Biochemist: What is the starting design, and how does it sit on its target?

The target is a YCII-related domain-containing protein from Polyporaceae: MSQADWTPPTYKHNYFLVYIPDVPNAQRSKHHDAHIKHSLPLIQNGTIKLGGALLPQTSKTTDPDVLKNVIGSWIILRAESIEKAWETIKQDPFYTSGEVWDTEKITVTPAYTGMPEVKFD

The binder is an 85-residue minibinder: SKEAQEKFKAEARKIADELVEEGKKSGFYQQPISGDNPEFRARLNRLMDFLEQVYETALELGMSEKDAEAFQDEIFSQLFKGMQF

Co-folded model of the target and the binder:
């Protein structure tokens, strides 16, 4: 029980890494406004802690047109449990439309960050 | 009047273009969504406040609720097209 003597930093909330590939020929533009309208309150209240777009393996984030070929989403989601995290994801128009997120390929994994104050550029 | 409504719409679109350009220059659209970042939150709140003002002004100028909502949705699309996740 040597690990019982060591305590990692404690956070107030549970966070989950949500990895969300799109279906082929995803209709992101069609559902984009609904997705953002759904998400804005969740961003403002801290439920969506971080979020971004997944890109093809050939993409470079330094390219000026990088968001031209989005292939999915990644989200750091605050939730009371993994079950609640899934409930939140399933309410998103990208999920409910059936035309954007590949609901059979979503993964939700509890996540602990060692770098809580990271800025991108 | 209808003339006032069209002038308002043109001005709102221009302001939305300016807000988008400011966001591009500040990195707002290039960074991850981050509710804890004060600069990100401030710009997000500014965009939401502008949208509220667009809707309220449209109503004050005599647009129907349906038309005011449709125009607000047009401006919403313009402001958030570059936010991808």
């Amino acid at each position: 029980m040597s690990q019982a003597d060591w305590t990692p930093p404690t956070y107030k909330h549970n966070y989950f890494l949500v990895y969300i590939p799109d279906v082929p020929n995803a209709q992101r533009s069609k559902h984009h406004d609904a997705h953002i309208k759904h998400s804005l309150p969740l961003i403002q209240n801290g439920t969506i802690k971080l979020g971004g777009a997944l890109l093809p393996q050939t993409s470079k984030t330094t390219d000026p047109d990088v968001l031209k070929n989005v292939i999915g989403s990644w989200i750091i989601l605050r939730a009371e449990s993994i079950e609640k995290a899934w409930e939140t994801i399933k309410q998103d128009p990208f999920y409910t439309s059936g035309e954007v997120w590949d609901t059979e390929k979503i993964t939700v994994t509890p996540a602990y960050t060692g770098m809580p104050e990271v800025k991108f550029d | 009047s209808k003339e006032a409504q069209e002038k308002f719409k043109a001005e709102a679109r221009k302001i939305a273009d300016e807000l988008v350009e400011e966001g591009k220059k500040s990195g707002f659209y290039q960074q991850p969504i981050s509710g804890d970042n004060p600069e990100f939150r401030a710009r997000l709140n500014r965009l939401m406040d502008f949208l509220e003002q667009v809707y309220e002004t449209a109503l004050e100028l005599g647009m129907s609720e349906k038309d005011a909502e449709a125009f607000q949705d047009e401006i919403f699309s313009q402001l958030f097209k570059g936010m991808q996740f």

Structural biologist: All structures and binding effects here are computed rather than measured. The binder's second and third helices lie against the target's helical stretch from His32 to Gln44. A binder loop carrying Pro32 and Ile33 meets a target strand at Gly51, while the binder's last residue, Phe85, sits between helix and strand.

Biochemist: Taking that as the working design, what does lysine in place of Phe85 do?

Structural biologist: Predicted binding is far weaker. Phenylalanine rests against the target's His35, Ile36, Ser39, Ile43 and Gly52, a site that probably tolerates charge poorly. The variant cannot be placed reliably, so lysine's contacts are unknown.

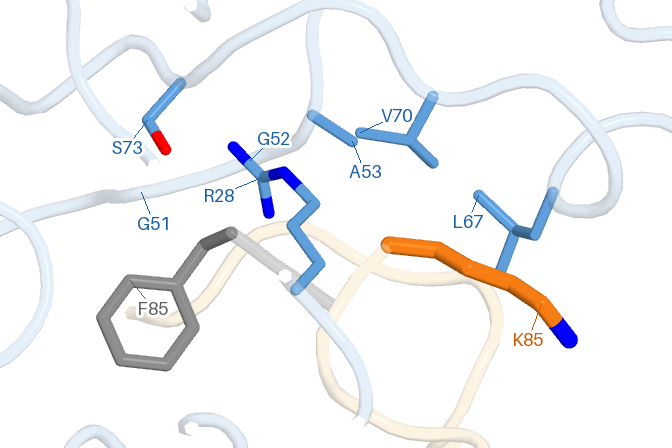
Lysine (orange) in place of Phe85 (gray), overlaid on the earlier pose, with target residues including Arg28, Gly52 and Ser73 in blue. These views use one predicted model apiece and draw its polar contacts as dashes; some don't hold up in repeat predictions, and the text doesn't count them.

Biochemist: And lysine in place of Arg41, with arginine in place of Ser77?

Structural biologist: Predicted affinity decreases. In the second helix, lysine loses arginine's hydrogen bond to the target's Gln44 backbone. In the third, Arg77 replaces a hydrogen bond to target Asp33 with a salt bridge. Either edit could be responsible.

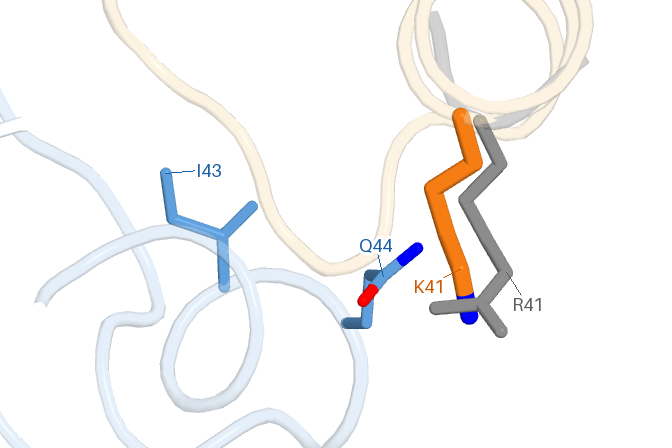
Lysine in place of Arg41, beside target Ile43 and Gln44.

Biochemist: What about tryptophan in place of both Arg41 and Phe76?

Structural biologist: Predicted binding is greatly reduced. Trp41 trades a hydrogen bond for packing against target Ile43 and Gln44, while Trp76 keeps phenylalanine's partners. The binder's Ile33 loses its backbone hydrogen bond to target Gly51, suggesting that the added bulk shifts the loop.

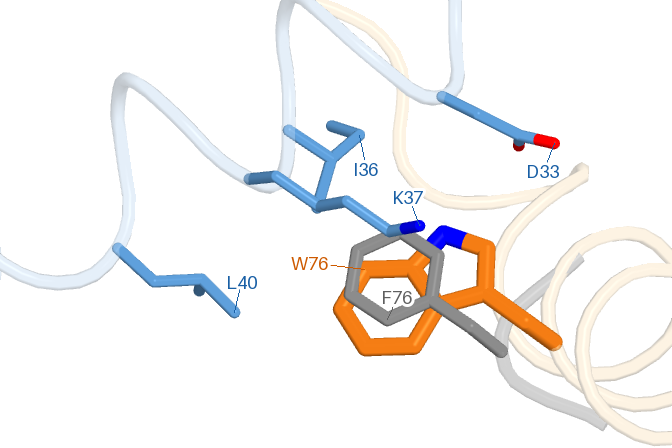
Tryptophan in place of Phe76, near target Asp33, Ile36, Lys37 and Leu40.

Biochemist: Methionine in place of Arg41, with arginine in place of Phe85?

Structural biologist: That pair is predicted to diminish binding sharply. Methionine touches target Ile43 and Gln44 without hydrogen bonding. Arg85 keeps a backbone hydrogen bond to target Arg28 but loses those to His35 and Ser73, along with much of the ring's packing.

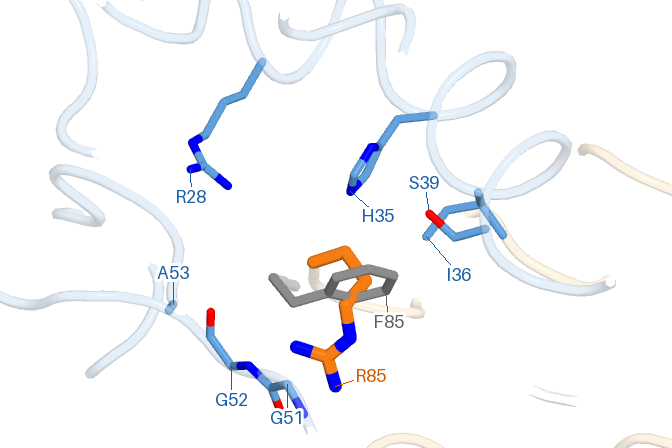
Arginine in place of Phe85, near target Arg28, His35 and Ile36.

Biochemist: How does lysine in place of Ile33 fare?

Structural biologist: Predicted binding is weaker. Isoleucine nestles against target Ile43 and pairs its backbone with Gly51, whereas lysine only grazes Ile43. A compact nonpolar side chain probably helps hold the loop against the strand.

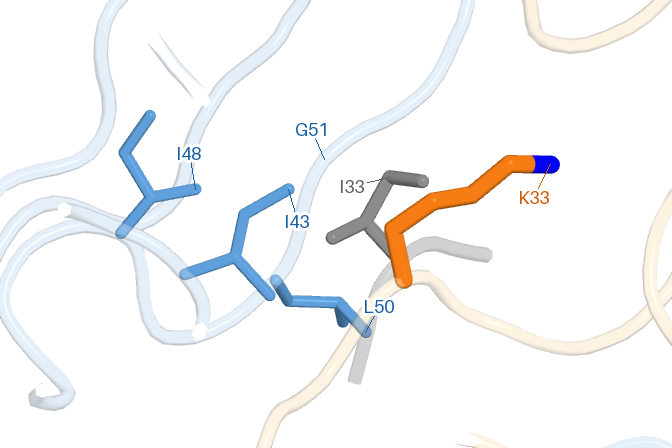
Lysine in place of Ile33, near target Ile43 and Gly51.

Biochemist: Asparagine in place of Ser77, plus tyrosine in place of Gln84?

Structural biologist: Predicted binding is reduced. Asparagine preserves the hydrogen bond to target Asp33. In the binder's tail, tyrosine gives up the bond to target His32, keeps Leu67 and reaches Val70. These contacts don't single out a cause.

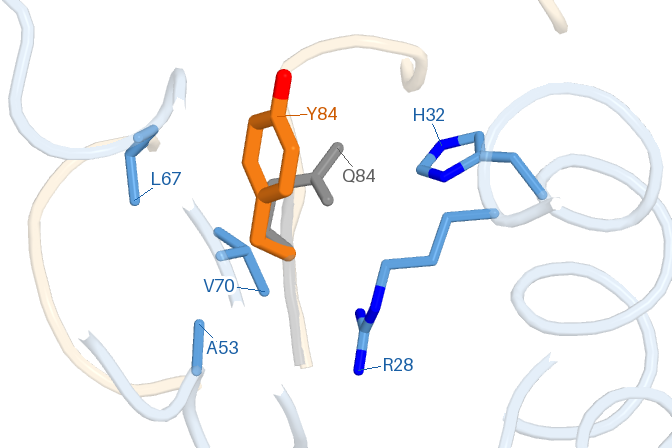
Tyrosine in place of Gln84, near target His32, Leu67 and Val70.

Biochemist: What happens with tryptophan in place of both Ser34 and Phe76?

Structural biologist: Predicted affinity decreases. Where the loop's serine hardly reaches the target, Trp34 lies against target Leu50, Val118 and Lys119. Trp76 loses contact with target Asp33, so the larger ring may fit poorly there, though neither edit is isolated.

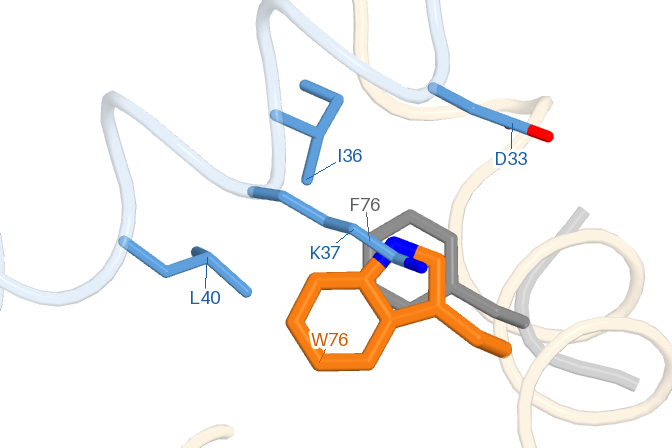
Tryptophan in place of Phe76, beside target Asp33, Ile36, Lys37 and Leu40.

Biochemist: And isoleucine in place of Met48, with tyrosine in place of Phe76?

Structural biologist: Together they are predicted to diminish binding. The isoleucine, in the second helix, keeps target Leu40 and adds Gln44. Tyrosine loses target Asp33 and Ile36, perhaps because its hydroxyl displaces the ring.

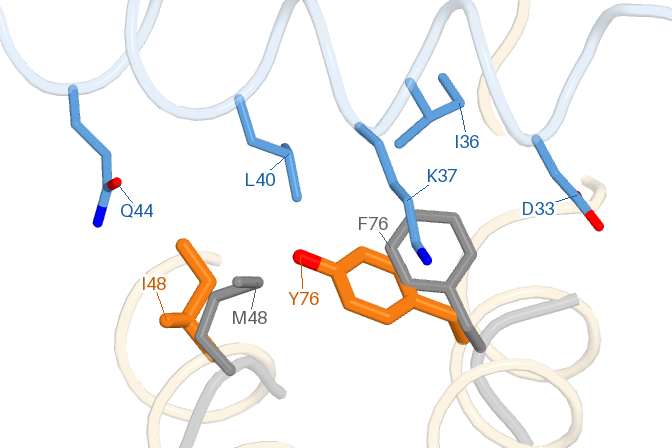
Tyrosine in place of Phe76 and isoleucine in place of Met48, near target Ile36, Leu40 and Gln44.

Biochemist: Aspartate in place of Ser34?

Structural biologist: Predicted binding is essentially unchanged. Aspartate makes fuller contact with target Leu50 than serine does, to no evident benefit, so the starting sequence remains the working design.

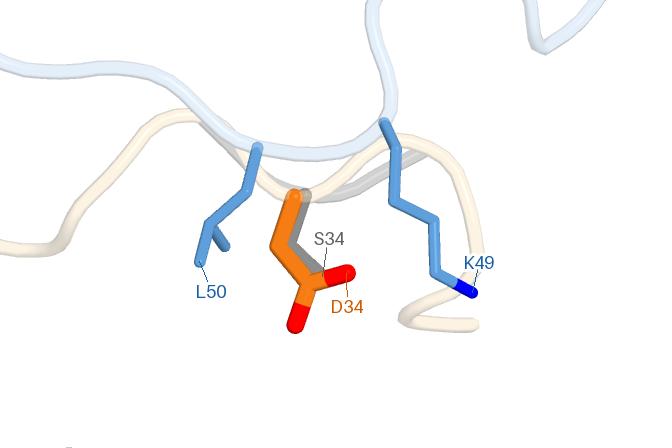
Aspartate in place of Ser34, beside target Lys49 and Leu50.

Biochemist: What about isoleucine in place of Met48 alone?

Structural biologist: Predicted binding is improved, and this becomes the working design. Both side chains rest on target Leu40, so the contacts don't explain the gain. The result does implicate Tyr76 in the earlier pairing.

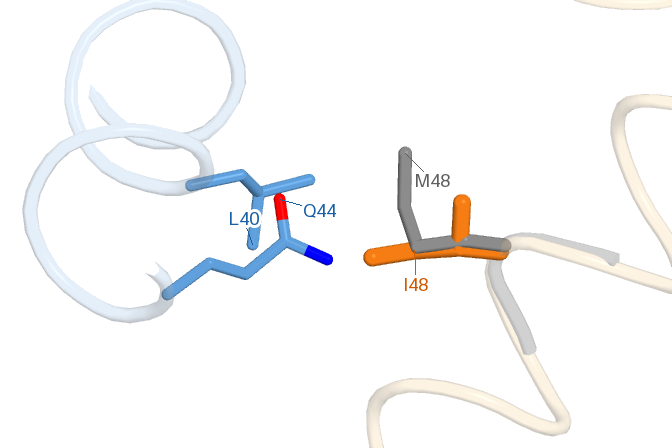
Isoleucine in place of Met48, beside target Leu40 and Gln44.

Biochemist: On that background, histidine in place of Ile33 and valine in place of Gln84?

Structural biologist: Predicted binding is weaker. Histidine only brushes target Ile43 and Lys49, and the loop loses its backbone bonds to target Gly51 and Lys49, resembling the disruption with lysine here. Valine retains target Leu67 but cannot hydrogen bond through its side chain to His32.

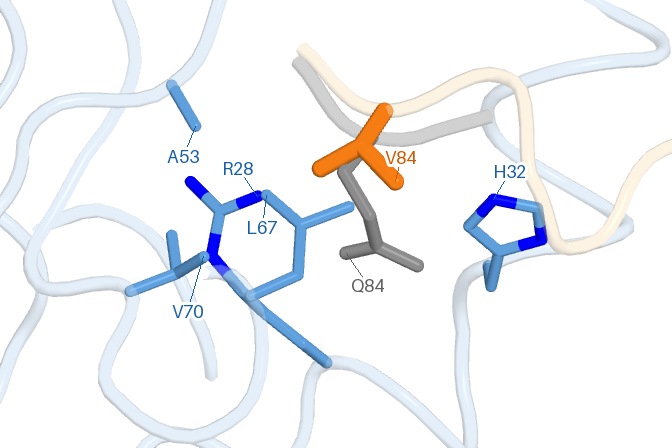
Valine in place of Gln84, near target His32 and Leu67.

Biochemist: Aspartate in place of Phe76?

Structural biologist: Predicted affinity decreases steeply. The ring spans target Asp33, Ile36, Lys37 and Leu40, while aspartate scarcely reaches Ile36. A short, charged group presumably leaves this largely nonpolar patch uncovered.

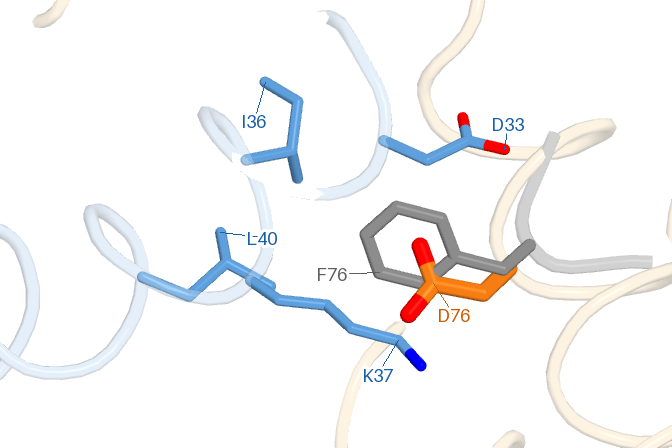
Aspartate in place of Phe76, near target Asp33, Ile36, Lys37 and Leu40.

Biochemist: What does leucine in place of Phe85 do?

Structural biologist: Predicted binding stays about the same. Leucine preserves the backbone hydrogen bonds to target Arg28, His35 and Ser73, and fits against His35, Gly51 and Ile75. Hydrophobicity seems to matter more than aromaticity here. The working design keeps phenylalanine.

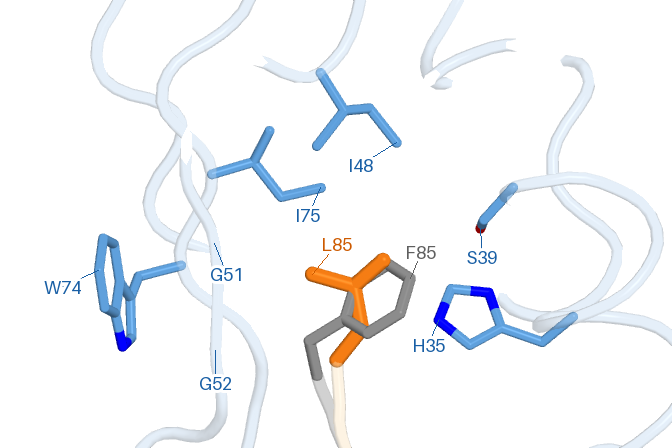
Leucine in place of Phe85, near target His35, Gly51 and Ile75.

Biochemist: Phenylalanine in place of Pro32, with tyrosine in place of Phe76?

Structural biologist: Predicted binding is much weaker. Phe32 leaves proline's target partners Trp74 and Phe120 for a patch including Ile43 and Gly51, apparently displacing the binder's Ile33, which loses both. Tyr76 again loses target Asp33 and may contribute.

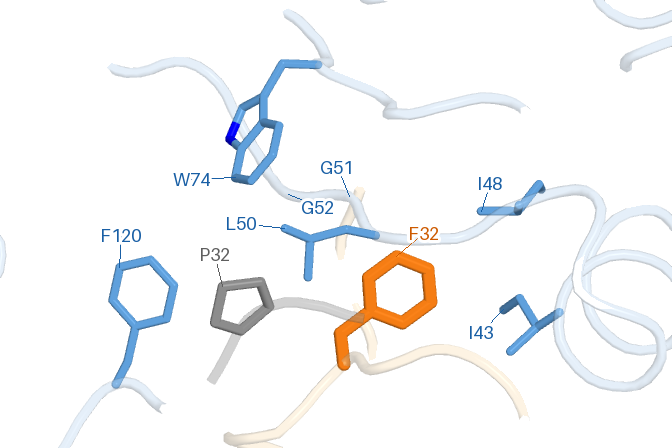
Phenylalanine in place of Pro32, near target Ile43, Gly51, Trp74 and Phe120.

Biochemist: And valine in place of Ile33?

Structural biologist: Predicted affinity holds roughly level, so isoleucine stays. Valine, also branched and nonpolar, keeps the packing against target Ile43 and the backbone bond to Gly51.

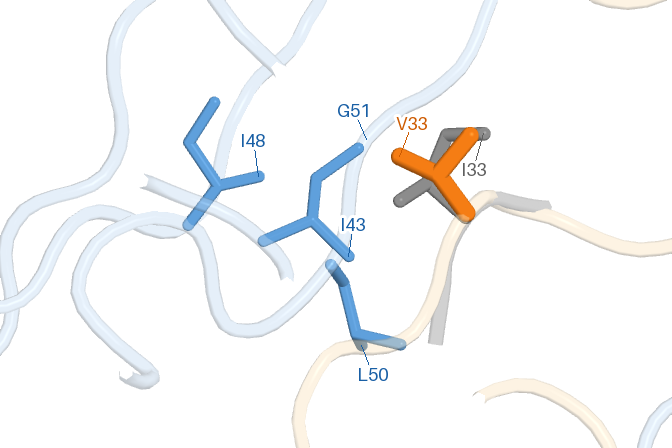
Valine in place of Ile33, beside target Ile43 and Gly51.

Biochemist: Glutamate in place of the binder's Ile48?

Structural biologist: Predicted binding is about unchanged. Glutamate exchanges contact with target Leu40 for a hydrogen bond to Gln44, which may compensate. The edit is not carried forward.

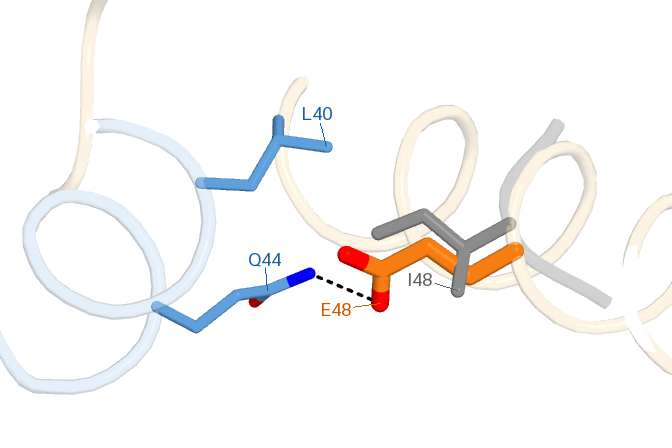
Glutamate in place of binder Ile48, beside target Leu40 and Gln44.

Biochemist: How about glutamate in place of Asp36?

Structural biologist: There is little change in predicted binding. This loop residue still touches target Lys49 but loses the salt bridge, suggesting that the charge pair contributes little. Aspartate stays.

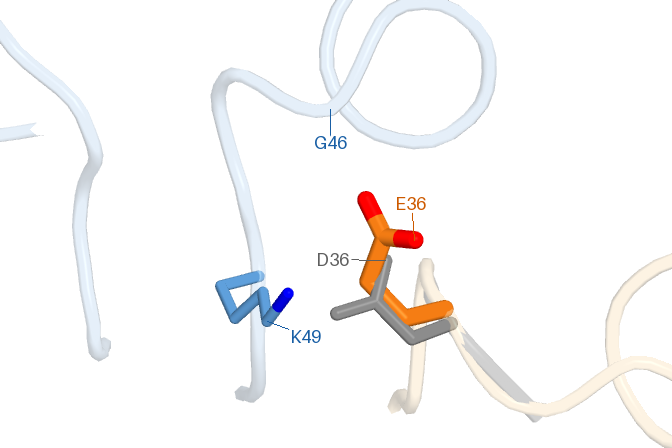
Glutamate in place of Asp36, near target Gly46 and Lys49.

Biochemist: Methionine in place of Lys81, with glutamate in place of Phe85?

Structural biologist: Predicted binding is greatly reduced. Either residue at 81, in the third helix, merely skims target His32. Glu85 hydrogen bonds to target His35 and Ser73 but sheds most of the ring's packing, making it the likelier cause.

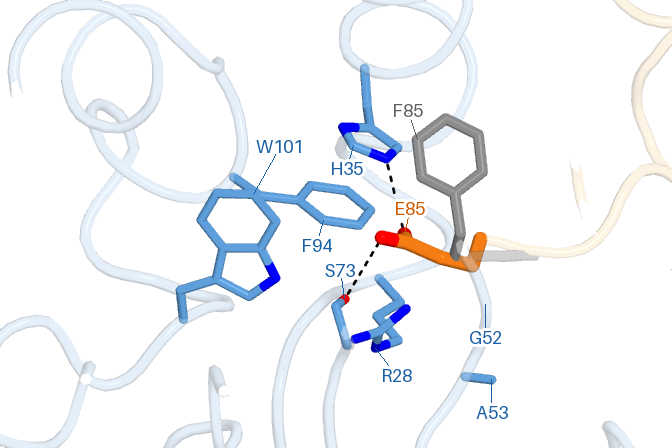
Glutamate in place of Phe85, near target Arg28, His35 and Ser73.

Biochemist: Leucine in place of Ser34, with histidine in place of Gln84?

Structural biologist: This variant is predicted to boost binding, and both edits join the working design. Leucine gains a nonpolar contact with target Phe120, while histidine keeps target Leu67 without the hydrogen bond to His32. The leucine contact is a plausible reason, but the two effects can't be separated.

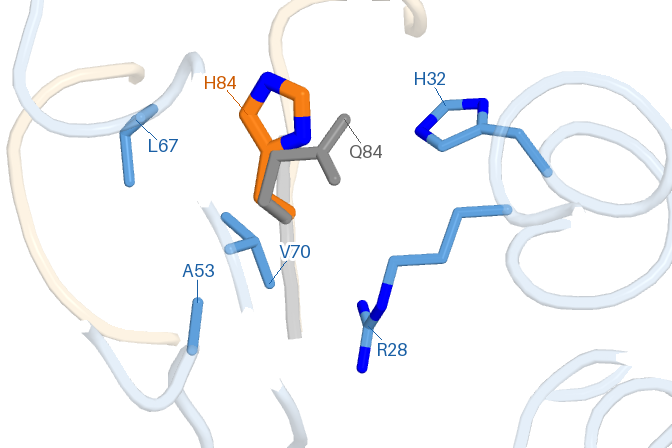
Histidine in place of Gln84, near target His32 and Leu67.

Biochemist: Which design comes out best overall?

Structural biologist: That one, with leucine in place of Ser34, isoleucine in place of Met48 and histidine in place of Gln84. Its predicted binding is far stronger than the starting design's, and its interface is modelled with confidence.

Its sequence is: SKEAQEKFKAEARKIADELVEEGKKSGFYQQPILGDNPEFRARLNRLIDFLEQVYETALELGMSEKDAEAFQDEIFSQLFKGMHF

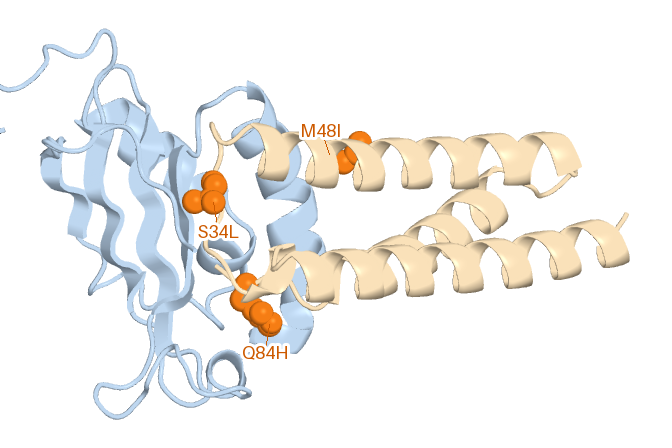
The final complex, with the target pale blue, the binder pale orange and the changed side chains Leu34, Ile48 and His84 as orange spheres.

Biochemist: So what does this target want from a binder?

Structural biologist: The predictions favor hydrophobic anchors supported by backbone hydrogen bonds. Binder position 76 suits phenylalanine, which joins Phe80 over target Ile36 and Leu40. Position 85 takes phenylalanine or leucine, its backbone bonded to target Arg28, His35 and Ser73. Position 33 takes isoleucine or valine, pairing with target Gly51 while the binder's Pro32 meets target Trp74 and Phe120.

Around those anchors, the predictions favor isoleucine at binder position 48, with glutamate about as good, and Leu34 together with His84. They disfavor charge at 33, 76 or 85. Every variant that enlarges the ring at 76 or replaces Arg41 also has weaker predicted binding, though each carries another edit. Extra contacts seem worth having only when the anchors stay seated.